# Designing a minibinder for the strand edge of a transporter

The surface covered by this binder is an exposed β-strand, the turn that follows it and the start of a neighboring helix. It belongs to a protein annotated as a transporter, possibly a single domain of it.

Target sequence: MTIVKILELVGSSDNSWDDAVKNALADASKTVKHIVGIDVLGFKAEVADNKIANYKAHVKVAFSVER

Starting 80-residue minibinder: SSIEDILRQVVRNFMKSFGLTKAERVAAEYDDDDDDDDGADRTARFLFFLFDPASGRSIPLFIEVQRIAPNRARVDVEIL

Modelled complex:
């Protein structure tokens, strides 16, 4: 029997939103195995001195567990 | 304005991250802030349609830019 669990994370990057998502996935991979999907809920940015300084991605990572 | 400059950067960076090549502003709504120069609470909201004719991909975006200090802002982006 397979159960899917959800890990909710905010990924961060100084470079881009796609990198922020990738970083969230990388961090989730250190915590759980058998990731089966990712749902991106939203994106944020912090702006300083009229420049984007940081990108954030809010995600839910789905992973399977046996039994 | 600084909100417009921030908006341009947001749209450009989102397009680069997700492979979109054209952008259309569908709607814009600026909150009417006081005429004080502190600008701390000025907020604007935008509806964009981003698309790439070559791939046929398209994304409707809601973007909110909130100035929180003279040199700082927050941006929220939602795919609709």
């Amino acid at each position: 029997m397979t159960i899917v669990k959800i890990l909710e994370l905010v990924g961060s990057s100084d470079n881009s939103w796609d990198d922020a998502v990738k970083n969230a996935l990388a961090d989730a991979s250190k915590t759980v195995k058998h990731i089966v999907g990712i749902d991106v809920l939203g994106f944020k940015a912090e702006v300083a001195d009229n420049k984007i300084a940081n990108y954030k991605a809010h995600v839910k990572v789905a992973f399977s567990v046996e039994r | 304005s600084s909100i417009e400059d921030i908006l341009r950067q947001v749209v450009r960076n989102f397009m680069k991250s997700f492979g979109l090549t054209k952008a259309e502003r569908v709607a814009a709504e600026y909150d009417d802030d006081d005429d004080d120069d502190d600008g701390a609470d000025r907020t604007a909201r935008f509806l964009f349609f981003l698309f790439d004719p070559a791939s046929g991909r398209s994304i409707p975006l809601f973007i909110e830019v909130q100035r929180i200090a003279p040199n700082r802002a927050r941006v929220d982006v939602e795919i609709l």

The binder's fourth strand paired with the target's strand at Phe43, Ala45 and Val47, while its first helix lay across the target's Trp17, Asp18, Ile52 and Tyr55. Every structure here is a model and every binding verdict a prediction, with nothing measured. Each variant was made from, and compared with, the best design so far, called the template.

## 1. Ser17→Ile

For the Ser17→Ile variant, predicted binding was on par with the template's. The binder's serine had hydrogen-bonded to the target's Asp18, whereas isoleucine packed against both Asp18 and Trp17. The binder's Asn13 also reached Trp17 but lost its hydrogen bond to Tyr55, and Gln9 let go of the target's Ile52. New packing may have offset the lost polar contacts. The template was kept.

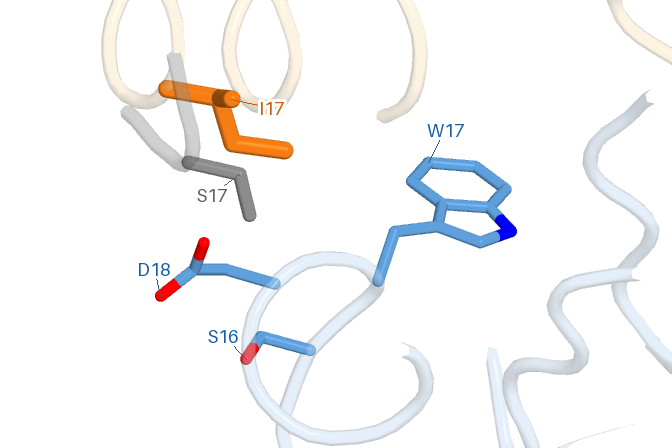
Ser17→Ile beside the target's Ser16, Trp17 and Asp18, with the old side chain gray, the new one orange and target residues blue. Throughout, dashed lines are the polar contacts of just the one model drawn; some don't hold up in repeat predictions, and the text doesn't count them.

## 2. Phe18→Asp/Asn71→Ser

Against the target, Phe18→Asp/Asn71→Ser made for a worse predicted binder. The binder's Phe18 had rested on the target's Trp17 and Phe43, but aspartate found no lasting contact. In the binder's loop, Ser71 retained the backbone hydrogen bond to the target's Asp49 and lost the side-chain one. Removing an aromatic ring from a hydrophobic patch is a plausible cause, though either substitution could have contributed. Neither was kept.

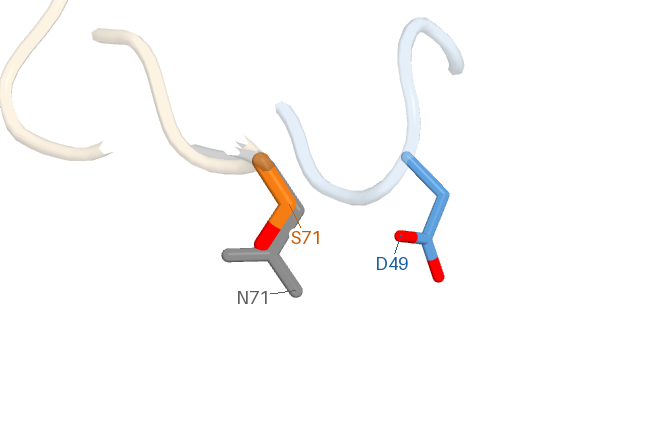
Asn71→Ser next to the target's Asp49.

## 3. Val77→Tyr

The Val77→Tyr variant's predicted affinity decreased sharply, and it was discarded. The binder's Val77 had packed against the target's Trp17 while its backbone paired with Phe43. With tyrosine, no reliable binding arrangement emerged, suggesting that the ring was too large for this space.

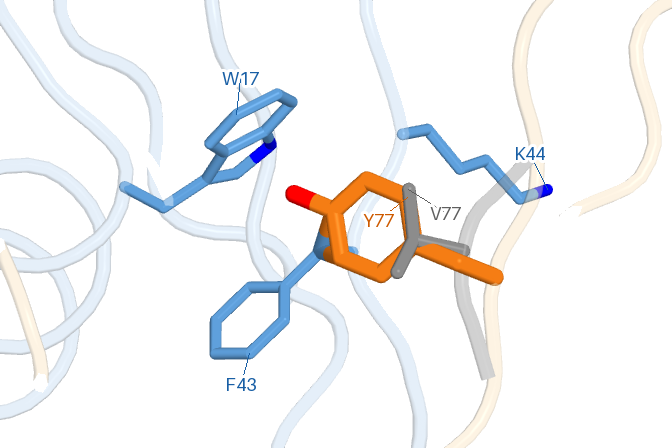
Val77→Tyr among the target's Trp17, Phe43 and Lys44.

## 4. Arg74→Val

With Arg74→Val, modeled binding was enhanced, and this variant became the template. Arginine, on the binder's fourth strand, had only grazed the target's Ala45 and Glu46, and valine merely brushed Ala45. The binder's Asn13 gained packing against the target's Trp17. These contacts explain little, but valine favors β-structure and may have steadied the pairing strand.

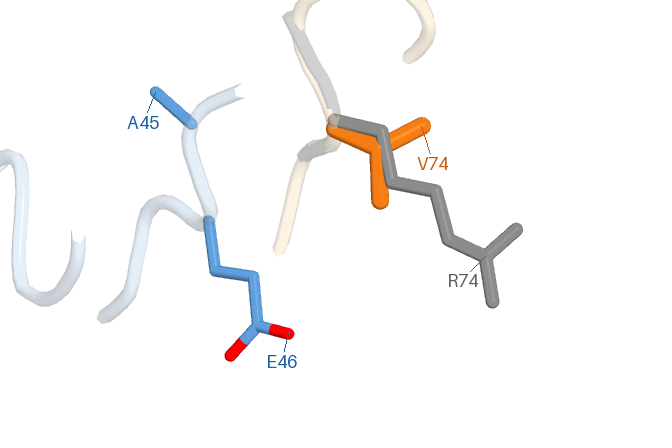
Arg74→Val near the target's Ala45 and Glu46.

## 5. Asn13→Asp/Phe14→Glu

Asn13→Asp/Phe14→Glu seemed, in the model, to diminish affinity greatly. In the binder's first helix, Asn13 had touched the target's Trp17 and hydrogen-bonded to Tyr55, while Phe14 lay against Trp17 and Phe43. The variant could not be placed with confidence and was dropped. Burying carboxylates against aromatic rings is probably costly, although the two effects were not separated.

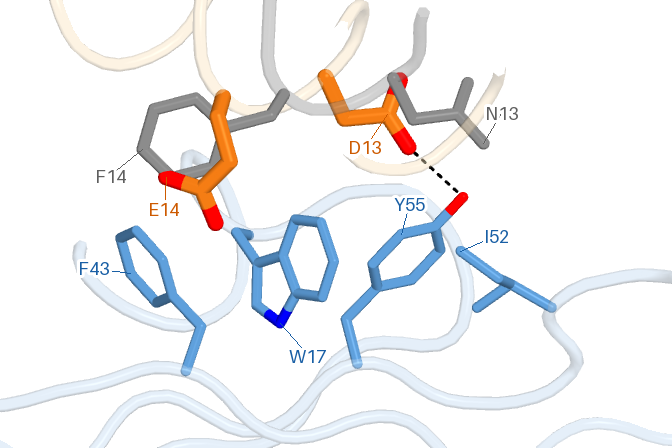
Asn13→Asp/Phe14→Glu with the target's Trp17, Phe43, Ile52 and Tyr55.

## 6. Asn71→Ile/Val75→Met

For Asn71→Ile/Val75→Met, expected binding was far weaker than the template's, so the template stayed. The binder's Asn71 had hydrogen-bonded to the target's Asp49, and Val75 had both paired with and packed against Ala45. The variant gave no dependable complex. Isoleucine's side chain cannot hydrogen-bond, and methionine is longer and more flexible than valine, so either might have unsettled the strand pairing.

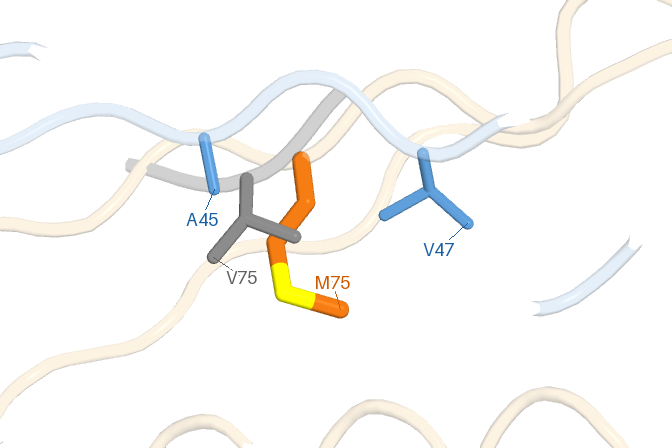
Val75→Met, laid onto the earlier design's pose, beside the target's Ala45 and Val47.

## 7. Asp76→Gln

Asp76→Gln made for an essentially unchanged binder in the prediction and was not adopted. The binder's aspartate had formed a salt bridge with the target's Lys44, and glutamine packed against that lysine instead. The charge pair appeared dispensable, perhaps because water competes well for such interactions at a protein's surface.

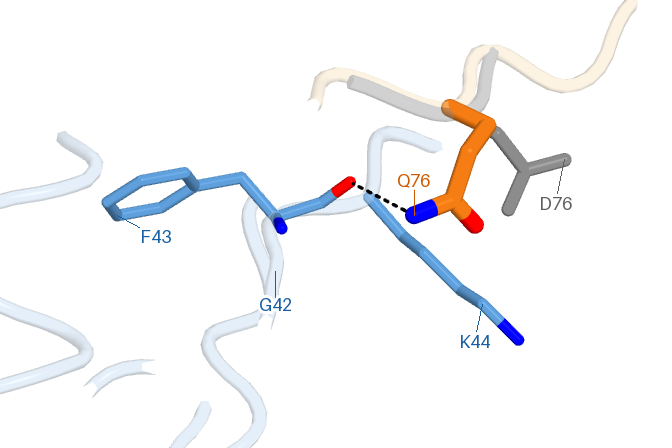
Asp76→Gln alongside the target's Gly42, Phe43 and Lys44.

## 8. Ile6→Ala

The Ile6→Ala variant's computed affinity decreased, and isoleucine was retained. Both side chains touched the target's Val47, but alanine offers much less hydrophobic surface. Contacts also shifted along the binder's helix: Gln9 left the target's Ile52 as Val10 and Asn13 met it, and Ser17 lost a hydrogen bond to the backbone of Asp18. The larger residue may have helped seat the helix.

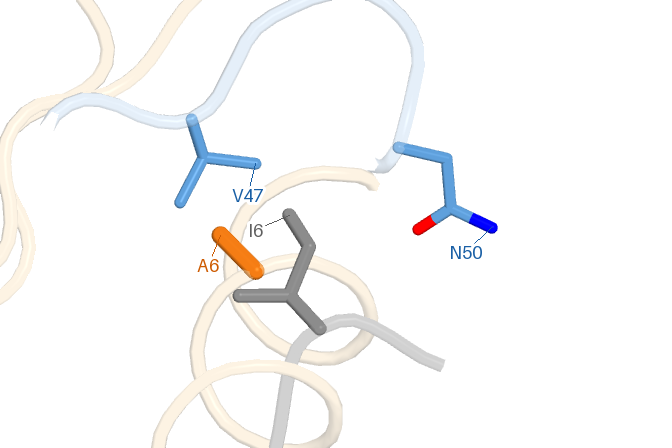
Ile6→Ala near the target's Val47 and Asn50.

## 9. Ile59→Val/Val77→Ile

With Ile59→Val/Val77→Ile, predicted binding was enhanced, and both substitutions entered the template. Position 59, on the binder's third strand, had no persistent target contact before or after. Like valine, Ile77 packed against the target's Trp17 and Phe43 and paired with the Phe43 backbone. The gain came despite Gln9 losing a hydrogen bond to the target's Ile52 and Asn13 losing packing against Tyr55. Isoleucine's extra carbon may have filled the space better, but Val59 could also have mattered.

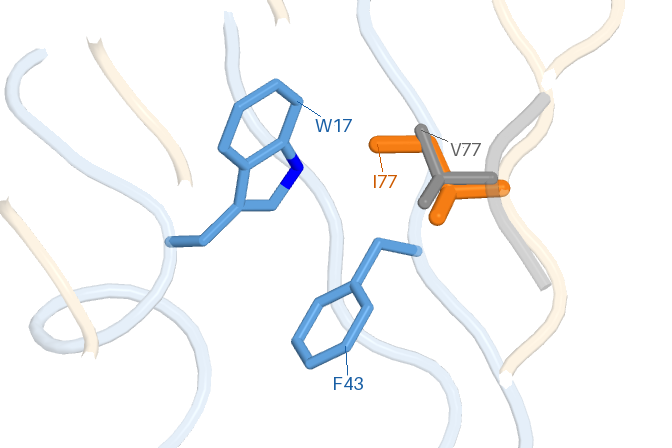
Val77→Ile against the target's Trp17 and Phe43.

## 10. Ser2→Asn/Phe49→Tyr

Ser2→Asn/Phe49→Tyr seemed to leave modeled affinity intact. At the start of the binder's helix, serine and asparagine alike only skimmed the target's Asn50. Neither ring at position 49, on the binder's second strand, held a target contact. These mild, peripheral changes were not carried forward.

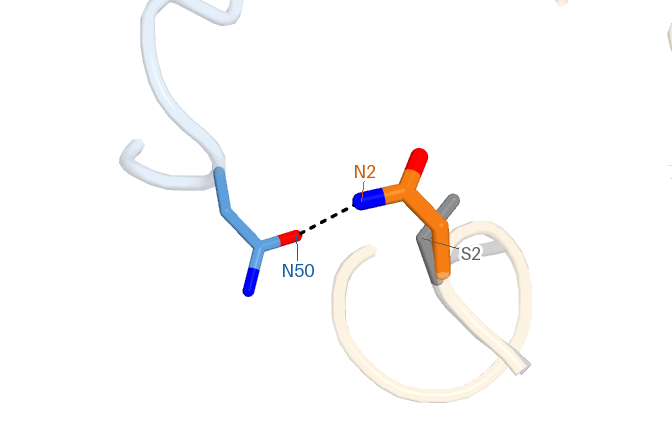
Ser2→Asn near the target's Asn50.

## 11. Arg72→Phe/Ala73→Lys

For Arg72→Phe/Ala73→Lys, we'd expect much weaker binding than the template's. The binder's Arg72 had leaned on the target's Ala48, and Ala73 had paired with and packed against Val47. The variant had no trustworthy docked position and was set aside. A charged lysine may sit poorly beside Val47, but the phenylalanine could equally have been responsible.

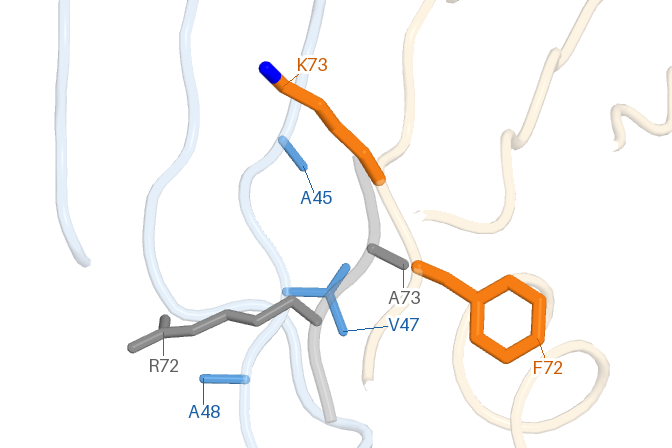
Arg72→Phe/Ala73→Lys by the target's Ala45, Val47 and Ala48.

## 12. Ala73→Tyr

Ala73→Tyr made for about the same predicted binder, and alanine stayed. Tyrosine preserved both the backbone hydrogen bond and the packing with the target's Val47, although the binder's Ser17 lost hydrogen bonds to the backbone of Trp17 and Asp18. Position 73 apparently had room for a ring, so bulk there seems an unlikely explanation for the previous result.

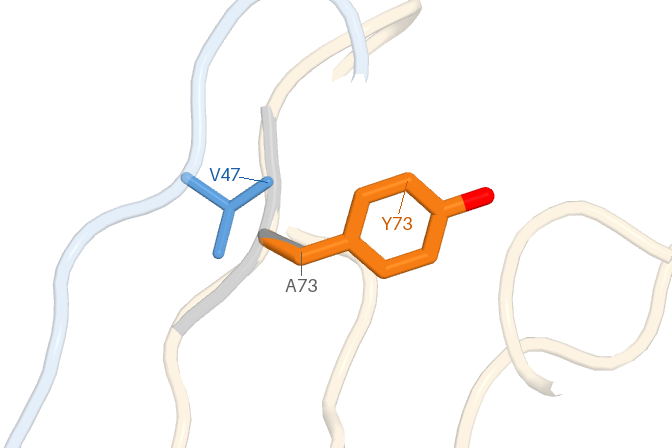
Ala73→Tyr next to the target's Val47.

## 13. Ser17→Met/Asn71→Tyr

The Ser17→Met/Asn71→Tyr variant's predicted affinity fell steeply, and it was rejected. Methionine traded serine's hydrogen bonds for packing against the target's Trp17, Asp18 and Phe43. Meanwhile the binder's Phe18 lost touch with Trp17 and Asp18, and Ile79 with Phe43. Tyr71 kept only the backbone bond to the target's Asp49. Since isoleucine had been tolerated at position 17, losing serine alone probably wasn't the cause. The longer methionine may have displaced its neighbors, or the loss of Asn71 may have hurt.

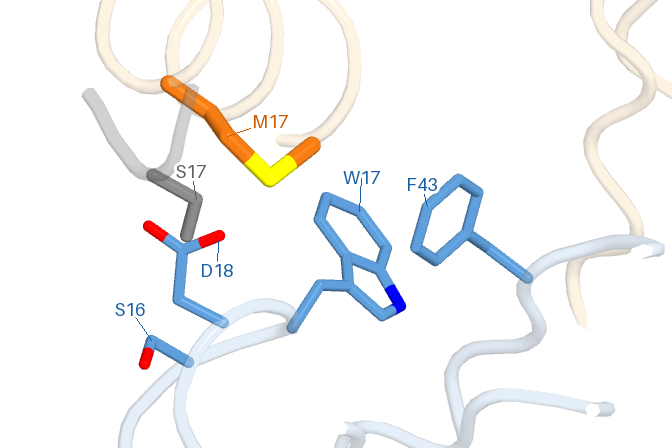
Ser17→Met with the target's Ser16, Trp17, Asp18 and Phe43.

## 14. Leu47→Thr

With Leu47→Thr, computed binding was enhanced, giving a new template. Neither residue, on the binder's second strand, made steady contact with the target, and the only change at the interface was that the binder's Ala73 stopped packing against the target's Val47. The contacts do not explain this gain, though threonine may have suited the binder's own sheet.

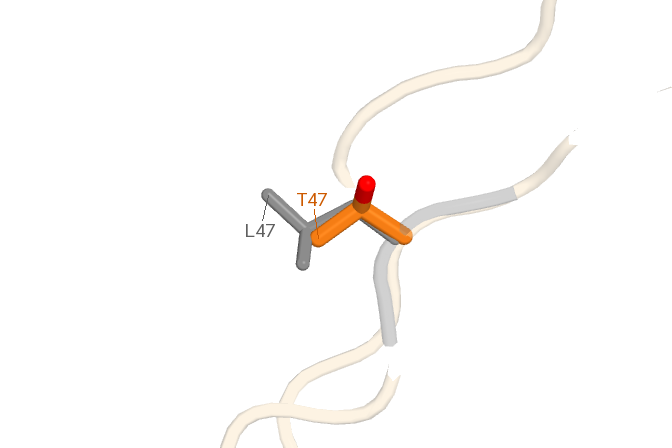
Leu47→Thr, with no target residue close enough to be drawn.

## 15. Ile77→Arg

Ile77→Arg seemed to diminish predicted affinity severely and was dropped. The binder's isoleucine had nestled against the target's Trp17 and Phe43, and with arginine the model found no convincing complex. Together with the tyrosine result, this suggested a snug site suited to compact, nonpolar side chains.

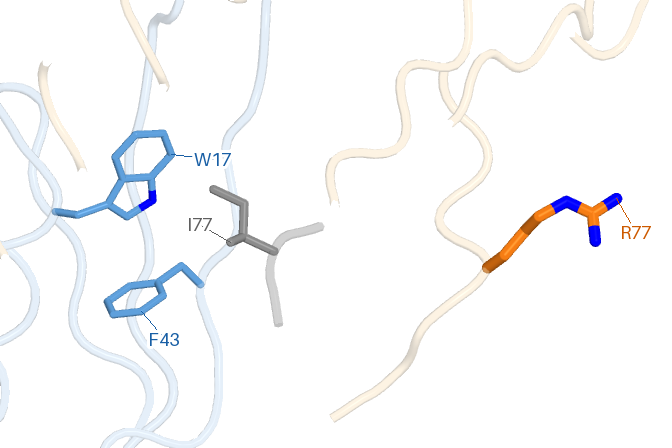
Ile77→Arg, laid onto the earlier design's pose, at the target's Trp17 and Phe43.

## 16. Ala73→Tyr

For Ala73→Tyr, now on the Thr47 template, expected binding was comparable to the template's. Tyrosine kept the backbone bond to the target's Val47 and restored the packing that alanine had lost. That added contact brought no clear predicted benefit, and the template was unchanged.

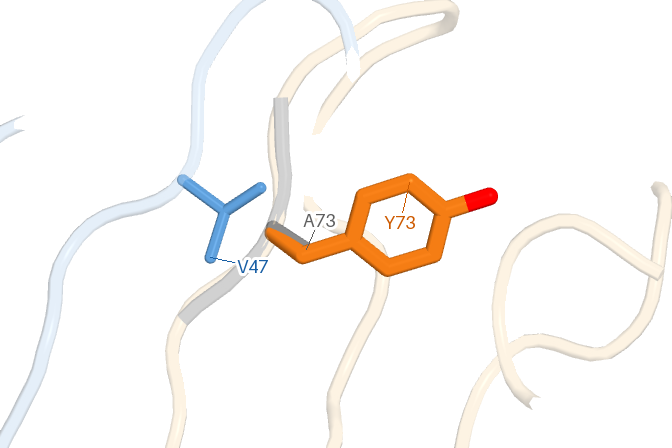
Ala73→Tyr beside the target's Val47.

## What this target wants from a binder

The best design was variant 14, carrying Leu47→Thr/Ile59→Val/Arg74→Val/Val77→Ile. It had a confidently modeled interface and was predicted to bind far better than the starting design.

Final sequence: SSIEDILRQVVRNFMKSFGLTKAERVAAEYDDDDDDDDGADRTARFTFFLFDPASGRSVPLFIEVQRIAPNRAVVDIEIL

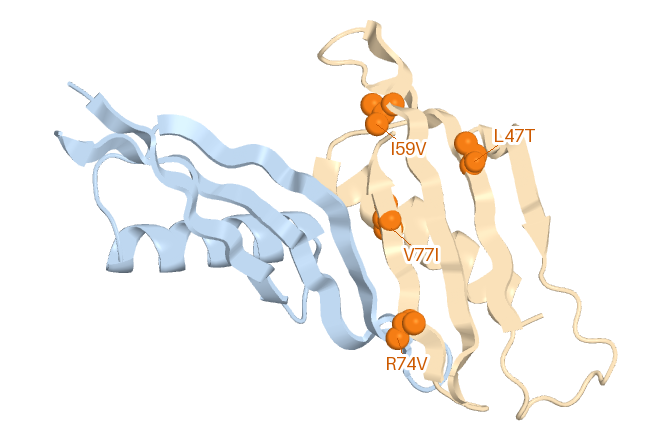
The final complex, with the target pale blue, the binder pale orange and side chains that differ from the start as orange spheres.

The predictions favored hydrophobic cover for the target's Trp17 and Phe43, supplied by the binder's Val10, Phe14, Phe18 and a compact, branched residue at 77. Binder positions 71, 73, 75 and 77 carried the backbone pairing, and Ile6 fared better than alanine against the target's Val47. Strand-friendly residues at binder positions 74 and 47 helped despite little or no target contact.

Around that core, the binder's Gln9, Asn13, Ser17 and Asn71 supplied hydrogen bonds. Asn71 looked worth keeping, though it was only ever changed alongside another residue. There was latitude for isoleucine at 17, tyrosine at 73 and glutamine at 76. The predictions disfavored shrinking Ile6, placing tyrosine or arginine at 77, and variants that put acidic side chains against the target's aromatic patch.